Substitutions in a nanobody designed against a MarR family regulator

The target was a MarR family transcriptional regulator from Xanthomonadaceae, possibly a single domain of the protein.

Target sequence: MAFKRHPSELAKFIQNAKGENCVRARLWYAMRVLRSFTVSDLLAVAEIENRRTTSSFLNTLARAGFLVARRGNRGRREETSFRLARNSGPQCPAVLRNGAAVWDFNTNTEHPVK

Starting nanobody (VHH) sequence: QVQLQESGGGLVQAGGSLRLSCAASAALSPSDGVGWYRQAPGKERAAAAAAFSPRRTYAADSVKGRFTISRDNAKNTVYLQMNSLKPEDTAVYYCAAGDPSTGEFAYWGQGTQVTVSS

A model of the two together, with the target as the first chain:
Amino acid sequence: MAFKRHPSELAKFIQNAKGENCVRARLWYAMRVLRSFTVSDLLAVAEIENRRTTSSFLNTLARAGFLVARRGNRGRREETSFRLARNSGPQCPAVLRNGAAVWDFNTNTEHPVK
Amino acid sequence: QVQLQESGGGLVQAGGSLRLSCAASAALSPSDGVGWYRQAPGKERAAAAAAFSPRRTYAADSVKGRFTISRDNAKNTVYLQMNSLKPEDTAVYYCAAGDPSTGEFAYWGQGTQVTVSS
Repeated sequence: MAFKRHPSELAKFIQNAKGENCVRARLWYAMRVLRSFTVSDLLAVAEIENRRTTSSFLNTLARAGFLVARRGNRGRREETSFRLARNSGPQCPAVLRNGAAVWDFNTNTEHPVK
Repeated sequence: QVQLQESGGGLVQAGGSLRLSCAASAALSPSDGVGWYRQAPGKERAAAAAAFSPRRTYAADSVKGRFTISRDNAKNTVYLQMNSLKPEDTAVYYCAAGDPSTGEFAYWGQGTQVTVSS
């Protein structure tokens, strides 16, 4: 199915998302510095308290191809680890359409959440 | 502008310890972060340990409990204490420092080889 967007509506949405979320920008910068991390690592490094929204963001990025997830060893109480797979630049990706896609501001490309 | 120089690498037997030092050519800002990265043959460079403040620290799962990063601001020196070394810790270790606000440290050393024999 072809992807359709009204140009002015998409531009407004991207503009608002680009300016919108300091928390996600801090998480993105921590991801770029560390390259490999758990949710707990990011909460500590970025000084973020909300684990659930952080975990949801990481999972969305993984389903869009920005991260690769590896489930942890439950016998050793290990968290899921993530590795940064798409590191296109310093601008934080934005989640579009309630989680259906991720916008990459560094390349101005859209990446579907599978 | 700031130069970083690592020292303390070398050959060590598994189970042994090494302490890496990283001398900065000028004082780092108290708000600067510091980190140790490593690159093993055939792998990408990745953070082994980092500190952004006393409470904002990181250690890779593979080194947690064995590696400790520390910083002596009076001496402009960053340390990595590596204990219980394993052959898989063999890598070139790089010191990094600066304001990581865009996701990259500004200053990097040239690296020091650590080789852990079995």

The site on the target comprised the helical residues Tyr29, Ala30, Arg32, Val33, Leu34, Asp41, Ala44, Val45 and Ala46, along with the loop residues Arg35, Ser36, Thr38 and Glu47. Numbering ran sequentially along each chain rather than by an antibody scheme, and all substitutions were in the nanobody. Binding was never measured; every structure and outcome here was a computed prediction. Each variant was built on the running best, initially the starting design, and compared with it.

The CDR2 pair p.Thr57Ile and p.Tyr58Phe outperformed the starting design in silico. Binder Thr57 had only grazed target Ala44 and Val45, and isoleucine made no lasting contact. Phe58 kept the tyrosine's packing against target Leu34 and Asp41 but, lacking the hydroxyl, gave up a hydrogen bond to the target Ser36 backbone. Binder Tyr37, Ala47 and Phe52 gained contacts along target Val33 and Leu34. Closer seating on this hydrophobic patch may have explained the gain, though neither substitution could be credited alone. Both entered the running best.

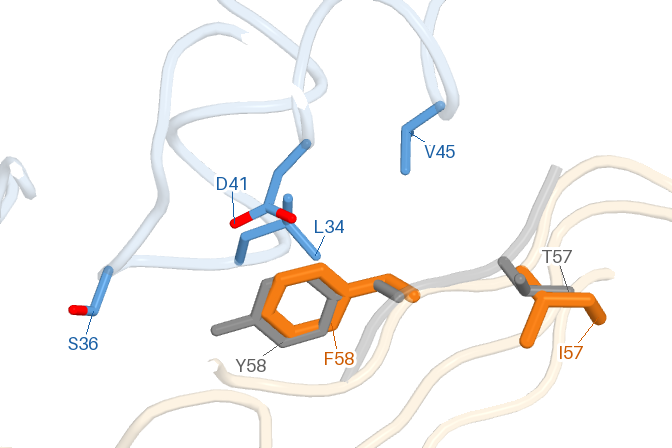
Close-up of p.Thr57Ile and p.Tyr58Phe, with old side chains in gray, new ones in orange, and target Leu34, Ser36, Asp41 and Val45 in blue. These views use one predicted model apiece and draw its polar contacts as dashes; the text counts only contacts that most of the models share.

With p.Ser101Glu and p.Gly103Arg in CDR3, the variant underperformed in silico. Binder Ser101 had brushed target Tyr29, whereas glutamate found no steady partner. Gly103 had formed a backbone-to-backbone hydrogen bond with target Val33; arginine instead bonded through its backbone to target Arg32. The pose shifted and the contacts just gained along target Val33 and Leu34 disappeared, perhaps because the larger side chains needed room. Neither was kept.

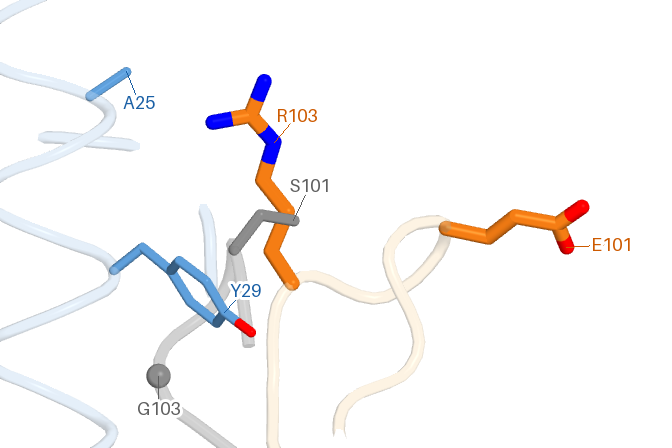
Substitutions p.Ser101Glu and p.Gly103Arg with target Ala25 and Tyr29, the old binder laid onto the new pose.

Combining p.Phe58Ile with p.Gly103Glu gave a variant that underperformed by a wide margin in silico. No reliable complex emerged, so new contacts could not be assessed. The pair had replaced the flat ring on target Leu34 and Asp41 with a branched side chain and added charge at the glycine bonded to target Val33. Either could have been responsible.

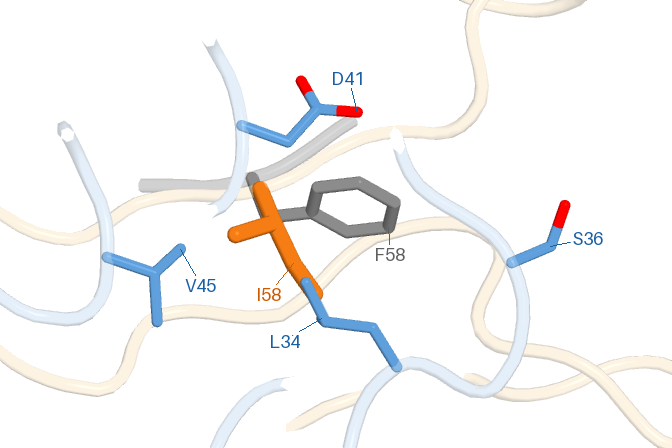
Substitution p.Phe58Ile with target Leu34, Ser36, Asp41 and Val45, the variant laid onto the earlier pose.

The variant carrying p.Arg55Thr in CDR2 and p.Thr102Asp in CDR3 outperformed the running best in silico. Binder position 55 had no stable target contact before or after, and position 102 retained its backbone hydrogen bond to target Arg32. Elsewhere, binder Arg56 gained a salt bridge to target Glu47 and Phe58 reached target Val45, while Phe105 loosened from target Val33. A more negative binder may have suited this arginine-rich target, but the contributions were not separated. Both substitutions were carried forward.

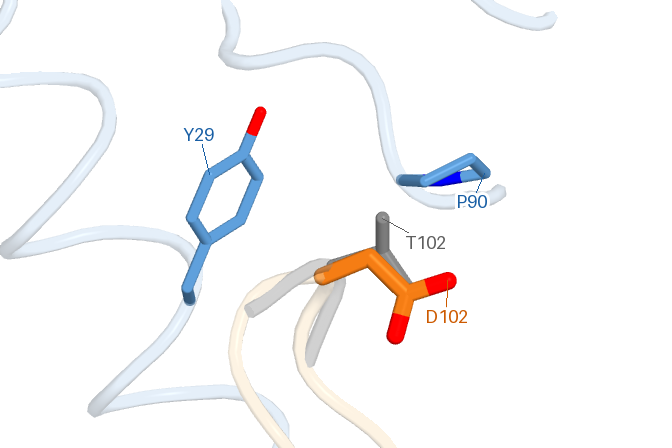
Substitution p.Thr102Asp with target Tyr29 and Pro90.

Substitutions p.Phe58Tyr and p.Gly103Trp together underperformed badly in silico. The complex could no longer be placed with confidence. Tyrosine had already been accommodated at binder position 58 in the starting design, so suspicion fell mainly on the bulky tryptophan, introduced where the binder backbone met target Val33.

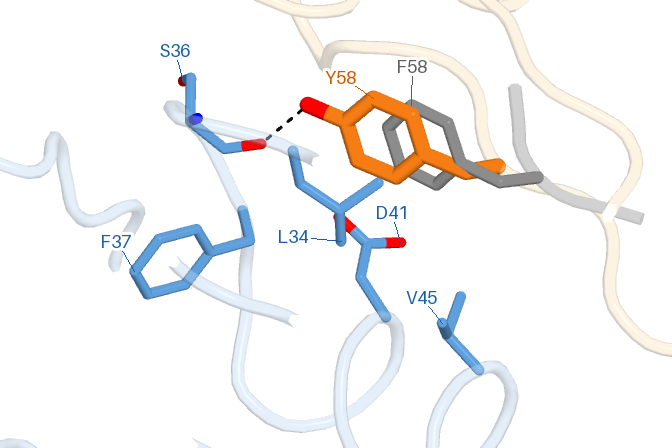
Substitution p.Phe58Tyr with target Leu34, Ser36, Phe37, Asp41 and Val45.

The CDR3 pair p.Ser101Asp and p.Gly103Val fell far short of the running best in silico. Its binding mode was unresolved. Aspartate added charge beside target Tyr29, and valine, branched close to the backbone, may have restricted the loop shape that let glycine bond to target Val33.

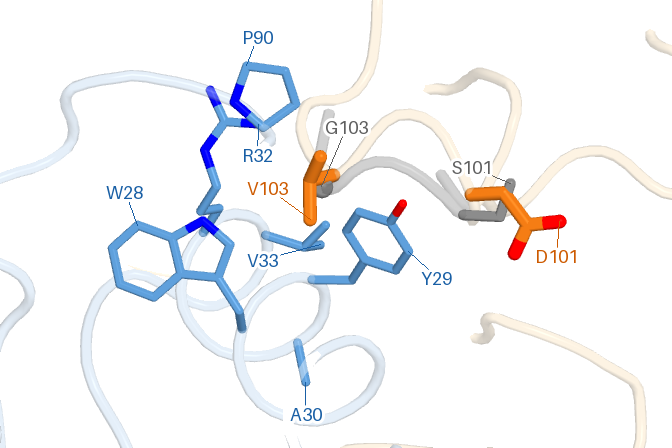
Substitutions p.Ser101Asp and p.Gly103Val with target Trp28, Tyr29, Ala30, Arg32, Val33 and Pro90.

On its own, p.Asp102Met in CDR3 roughly matched the running best in silico. Methionine preserved the backbone hydrogen bond to target Arg32 and added packing on target Pro90. Binder Phe52, Arg56 and Phe105 gained contacts with target Ala30, Val45 and Val33, respectively, while Phe58 lost target Val45. The tie suggested that negative charge was not essential here, consistent with a bond made by the main chain. Asp102 stayed.

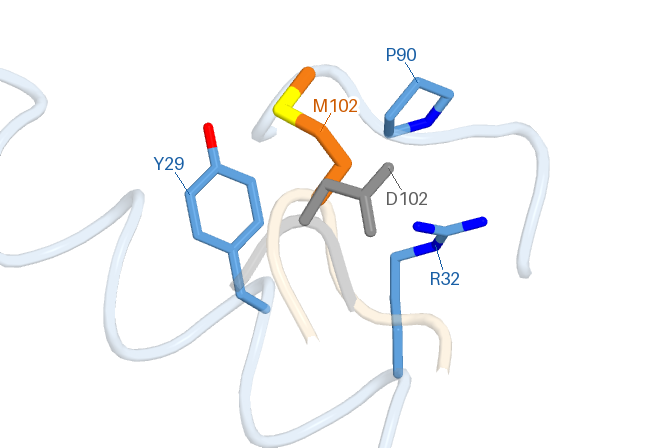
Substitution p.Asp102Met with target Tyr29, Arg32 and Pro90.

Pairing p.Ala59Lys in CDR2 with p.Phe105Tyr in CDR3 produced a variant that strongly underperformed in silico. The original binder residues had made only glancing contact with target Asp41 and Val33, respectively, and the variant had no trustworthy pose. Those light contacts did not explain so large a drop, although a hydroxyl might have been unwelcome near the valine.

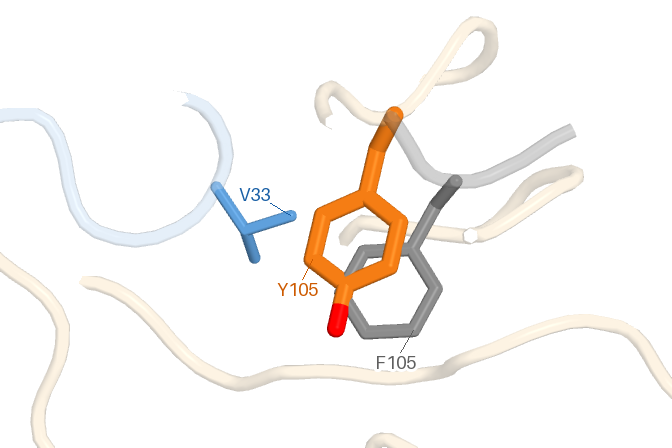
Substitution p.Phe105Tyr with target Val33.

With p.Phe52Leu in CDR2 and p.Pro100Phe in CDR3, the design underperformed severely in silico. Binder Phe52 had covered target Val33, Leu34 and Val45, while Pro100 lay at the edge of target Val33. No dependable arrangement was found for the replacements. Leucine may have covered the patch less well, or losing proline's rigidity may have unsettled the loop.

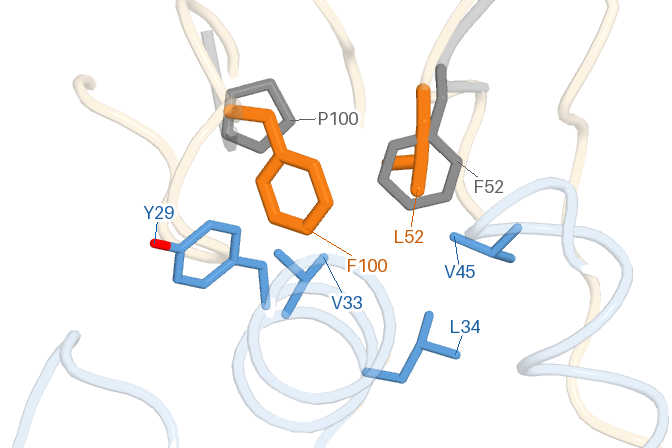
Substitutions p.Phe52Leu and p.Pro100Phe with target Tyr29, Val33, Leu34 and Val45, the variant laid onto the earlier pose.

The combination of p.Arg56Tyr in CDR2 and p.Ser101Glu in CDR3 greatly underperformed in silico. Binder Arg56 had hydrogen-bonded to the target Val45 backbone and both packed and formed a salt bridge with target Glu47. Tyrosine could not supply that charge, a plausible reason for the uncertain docking, but the glutamate near target Tyr29 could also have contributed.

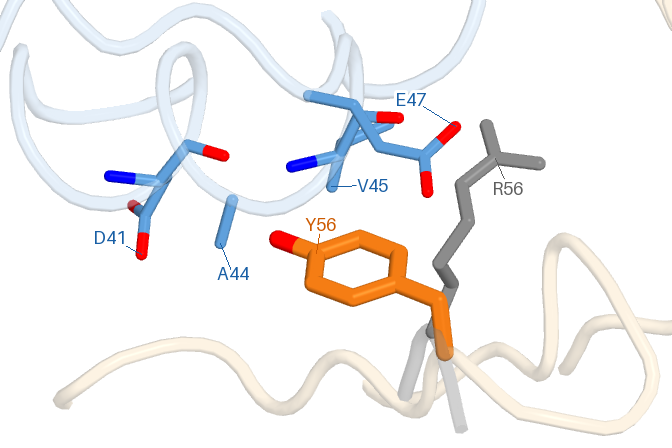
Substitution p.Arg56Tyr with target Asp41, Ala44, Val45 and Glu47, the variant laid onto the earlier pose.

Introducing p.Ser101Met and p.Gly103Phe into CDR3 left the variant far behind the running best in silico. The prediction did not settle on a convincing complex. Although hydrophobic side chains might seem suited to target Tyr29 and Val33, the backbone bond at binder position 103 probably left little space for a ring.

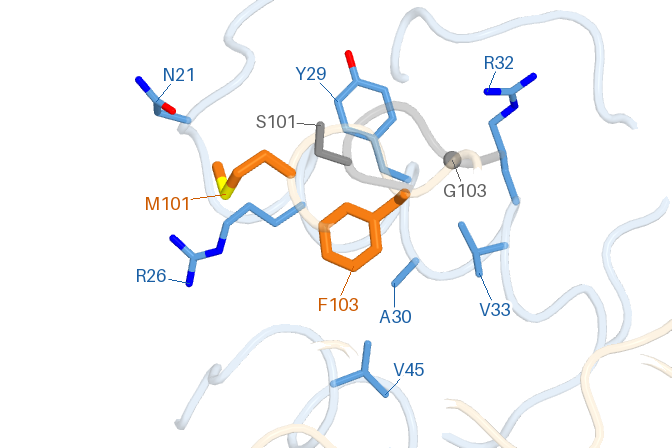
Substitutions p.Ser101Met and p.Gly103Phe with target Tyr29, Ala30, Arg32, Val33 and nearby residues.

The single CDR3 substitution p.Glu104Gly underperformed heavily in silico. Binder Glu104 had lain against target Arg32 and formed a salt bridge with it. Glycine could do neither, and confidence in the pose was lost. The effect belonged to this position alone, though it could have reflected added loop flexibility as well as the missing charge pair.

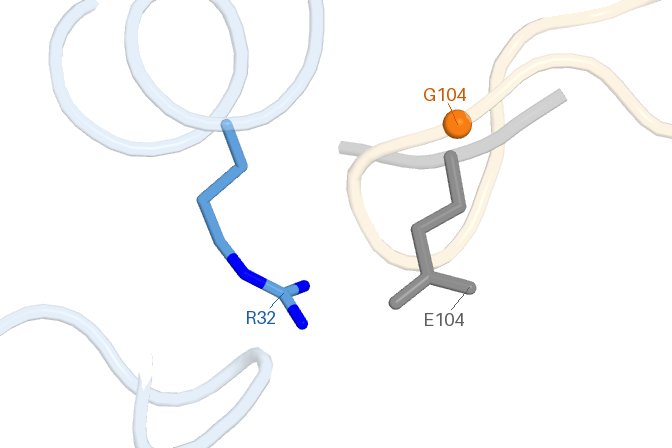
Substitution p.Glu104Gly with target Arg32.

In CDR2, p.Arg56Lys with p.Phe58Leu underperformed by a large margin in silico. No credible pose remained, despite the conservative chemistry. Lysine kept the charge but lacked arginine's broad hydrogen-bonding group for target Val45 and Glu47, and leucine offered less surface to target Leu34, Asp41 and Val45. Shape may therefore have mattered at one or both positions.

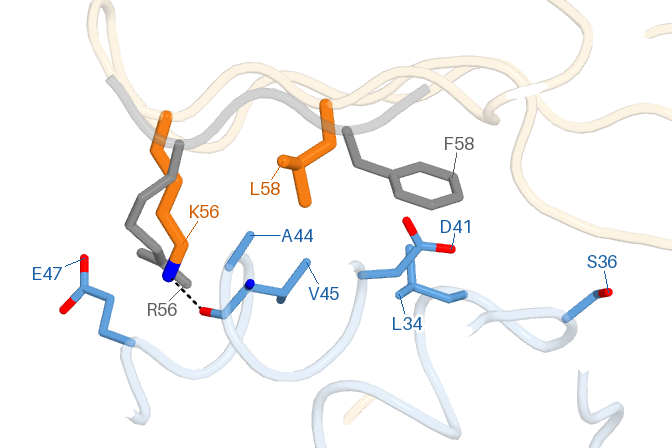
Substitutions p.Arg56Lys and p.Phe58Leu with target Leu34, Ser36, Asp41, Ala44, Val45 and Glu47.

Alone, p.Asp32Tyr in CDR1 outperformed the running best in silico. Neither residue at this binder position held a steady contact with the target, so the effect appeared indirect, perhaps through the arrangement of neighboring loops. Binder Phe52 gained packing on target Tyr29 and Ala30, and Arg56 gained a hydrogen bond to target Tyr29. Lost in exchange were the binder Ala47 backbone bond to target Leu34, the Arg56 salt bridge to target Glu47 and the Phe58 contact with target Val45. Tyr32 joined the running best.

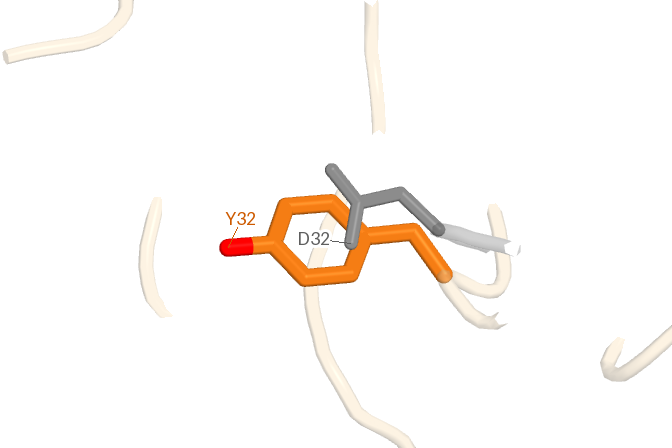
Substitution p.Asp32Tyr, with no target residue close enough to be drawn.

The lone CDR3 substitution p.Gly103Glu underperformed drastically in silico. The pose, with its backbone bond between binder Gly103 and target Val33, gave way to an unreliable prediction. Here a change at position 103 was sufficient by itself, supporting the inference that this spot required glycine's small size or backbone freedom.

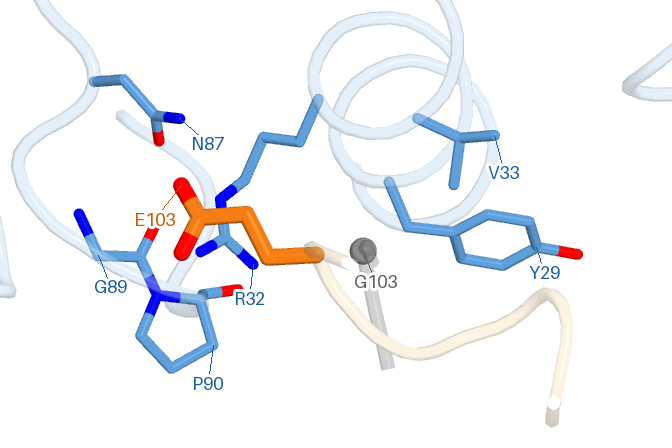
Substitution p.Gly103Glu with target Tyr29, Arg32, Val33, Asn87, Gly89 and Pro90, the variant laid onto the earlier pose.

A variant with p.Phe58Leu and p.Gly103His strongly underperformed in silico. Its placement on the target was indeterminate. It had removed a ring from target Leu34 and Asp41 and inserted one beside target Val33, where crowding was again a plausible cause.

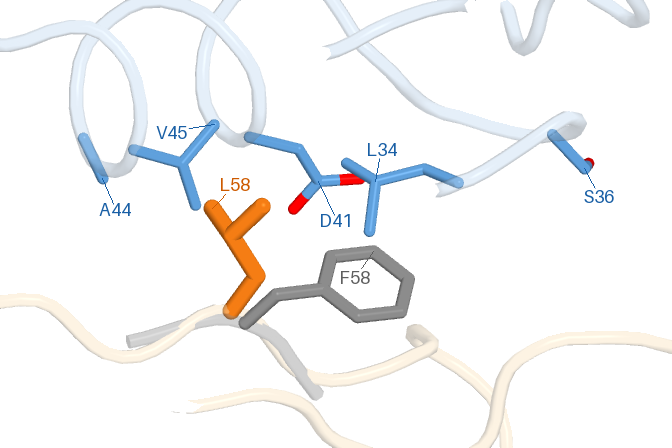
Substitution p.Phe58Leu with target Leu34, Ser36, Asp41, Ala44 and Val45, the variant laid onto the earlier pose.

The CDR2 substitutions p.Arg56Asn and p.Phe58Tyr underperformed the running best in silico. Binder Asn56 kept the hydrogen bond to the target Val45 backbone but lost arginine's bond to target Tyr29 and its packing on target Val45 and Glu47. Tyr58 still covered target Leu34 and Asp41 and added Val45. Binder Phe52 and Pro100 also released target Tyr29, and Phe52 left target Ala30. Gains elsewhere, including a salt bridge from binder Glu44 to target Arg83, did not compensate, suggesting that engagement of target Tyr29 was valuable. The pair was not retained.

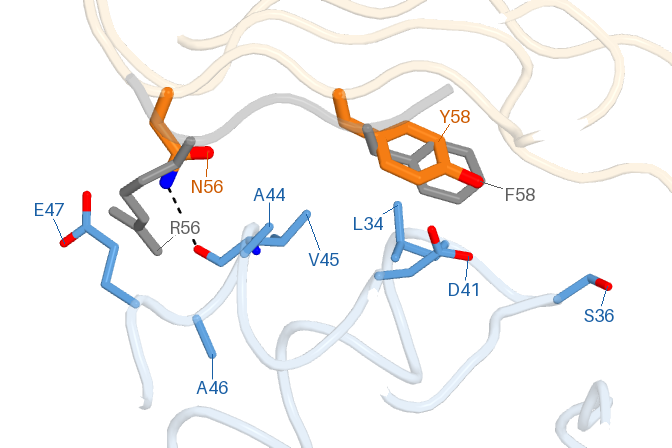
Substitutions p.Arg56Asn and p.Phe58Tyr with target Leu34, Asp41, Val45, Glu47 and nearby residues.

Together, p.Phe58Leu and p.Gly103Ser underperformed sharply in silico. No well-defined complex was predicted. Even serine may have been too restrictive beside target Val33, but the simultaneous loss of the ring on target Leu34 and Asp41 left that unproven.

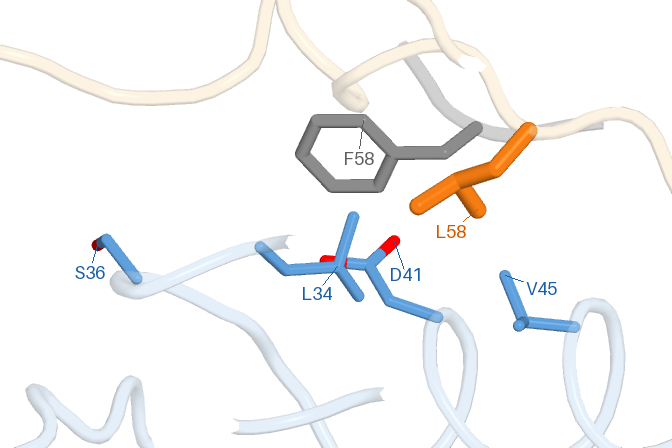
Substitution p.Phe58Leu with target Leu34, Ser36, Asp41 and Val45.

The CDR3 variant with p.Asp102Trp and p.Phe105Gln finished far below the running best in silico. Binder Asp102 had bonded through its backbone to target Arg32, and Phe105 had rested on target Val33; the new contacts were too uncertain to interpret. Since methionine had been tolerated at position 102, the polar glutamine beside the valine was a reasonable suspect, though tryptophan's bulk could not be excluded.

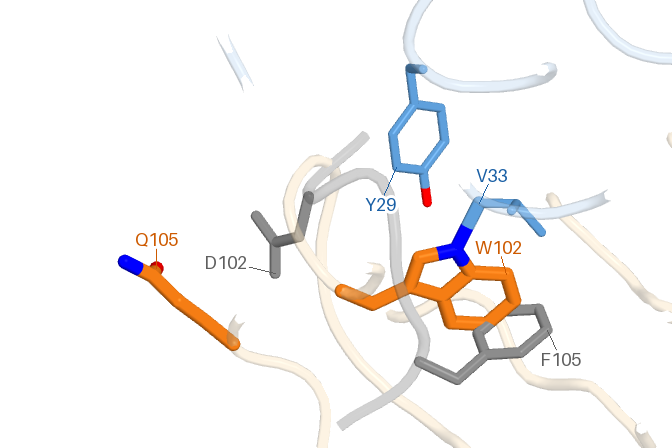
Substitutions p.Asp102Trp and p.Phe105Gln with target Tyr29 and Val33.

The best design overall carried p.Asp32Tyr, p.Arg55Thr, p.Thr57Ile, p.Tyr58Phe and p.Thr102Asp. It far outperformed the starting design in silico, with a confidently predicted interface.

Final sequence: QVQLQESGGGLVQAGGSLRLSCAASAALSPSYGVGWYRQAPGKERAAAAAAFSPTRIFAADSVKGRFTISRDNAKNTVYLQMNSLKPEDTAVYYCAAGDPSDGEFAYWGQGTQVTVSS

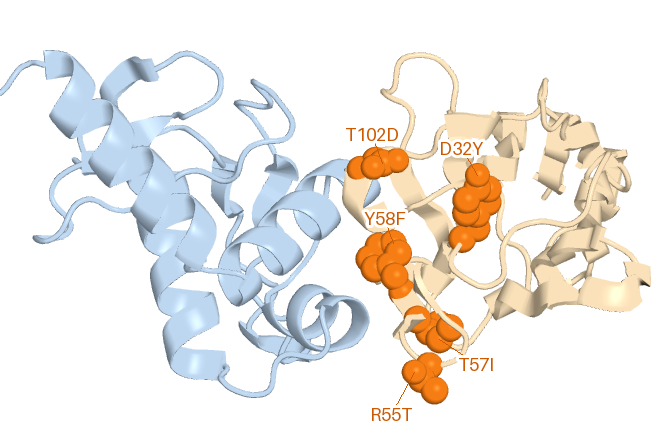
The whole final complex, with the target in pale blue, the binder in pale orange and side chains that differ from the start as orange spheres.

The predictions favored a binder that covered the target's hydrophobic patch with aromatic rings: Phe52 across target Tyr29, Ala30, Val33, Leu34 and Val45, Phe58 on target Leu34 and Asp41, and Phe105 on target Val33. They favored a long hydrogen-bond donor, Arg56, reaching target Tyr29 and the Val45 backbone. In the framework, binder Tyr37 bonded to the target Val33 backbone, Ala47 packed on target Leu34, and Lys64 paired with target Asp41. Those positions went untested, as did binder Asp61, whose like charge lay close to target Asp41.

In CDR3, the predictions favored compact Pro100 and Ser101 against target Tyr29, a backbone bond from position 102 to target Arg32 with either aspartate or methionine, and glycine at 103 against target Val33. Glutamate was preferred to glycine at 104, although its salt bridge was not among the final design's contacts. Tyrosine at binder position 32 helped without a steady target contact. The clearest changes to avoid were adding a side chain at 103 and removing the one at 104. Replacing the three phenylalanines, Arg56, Pro100 or Ser101 was also disfavored, though only ever in paired substitutions.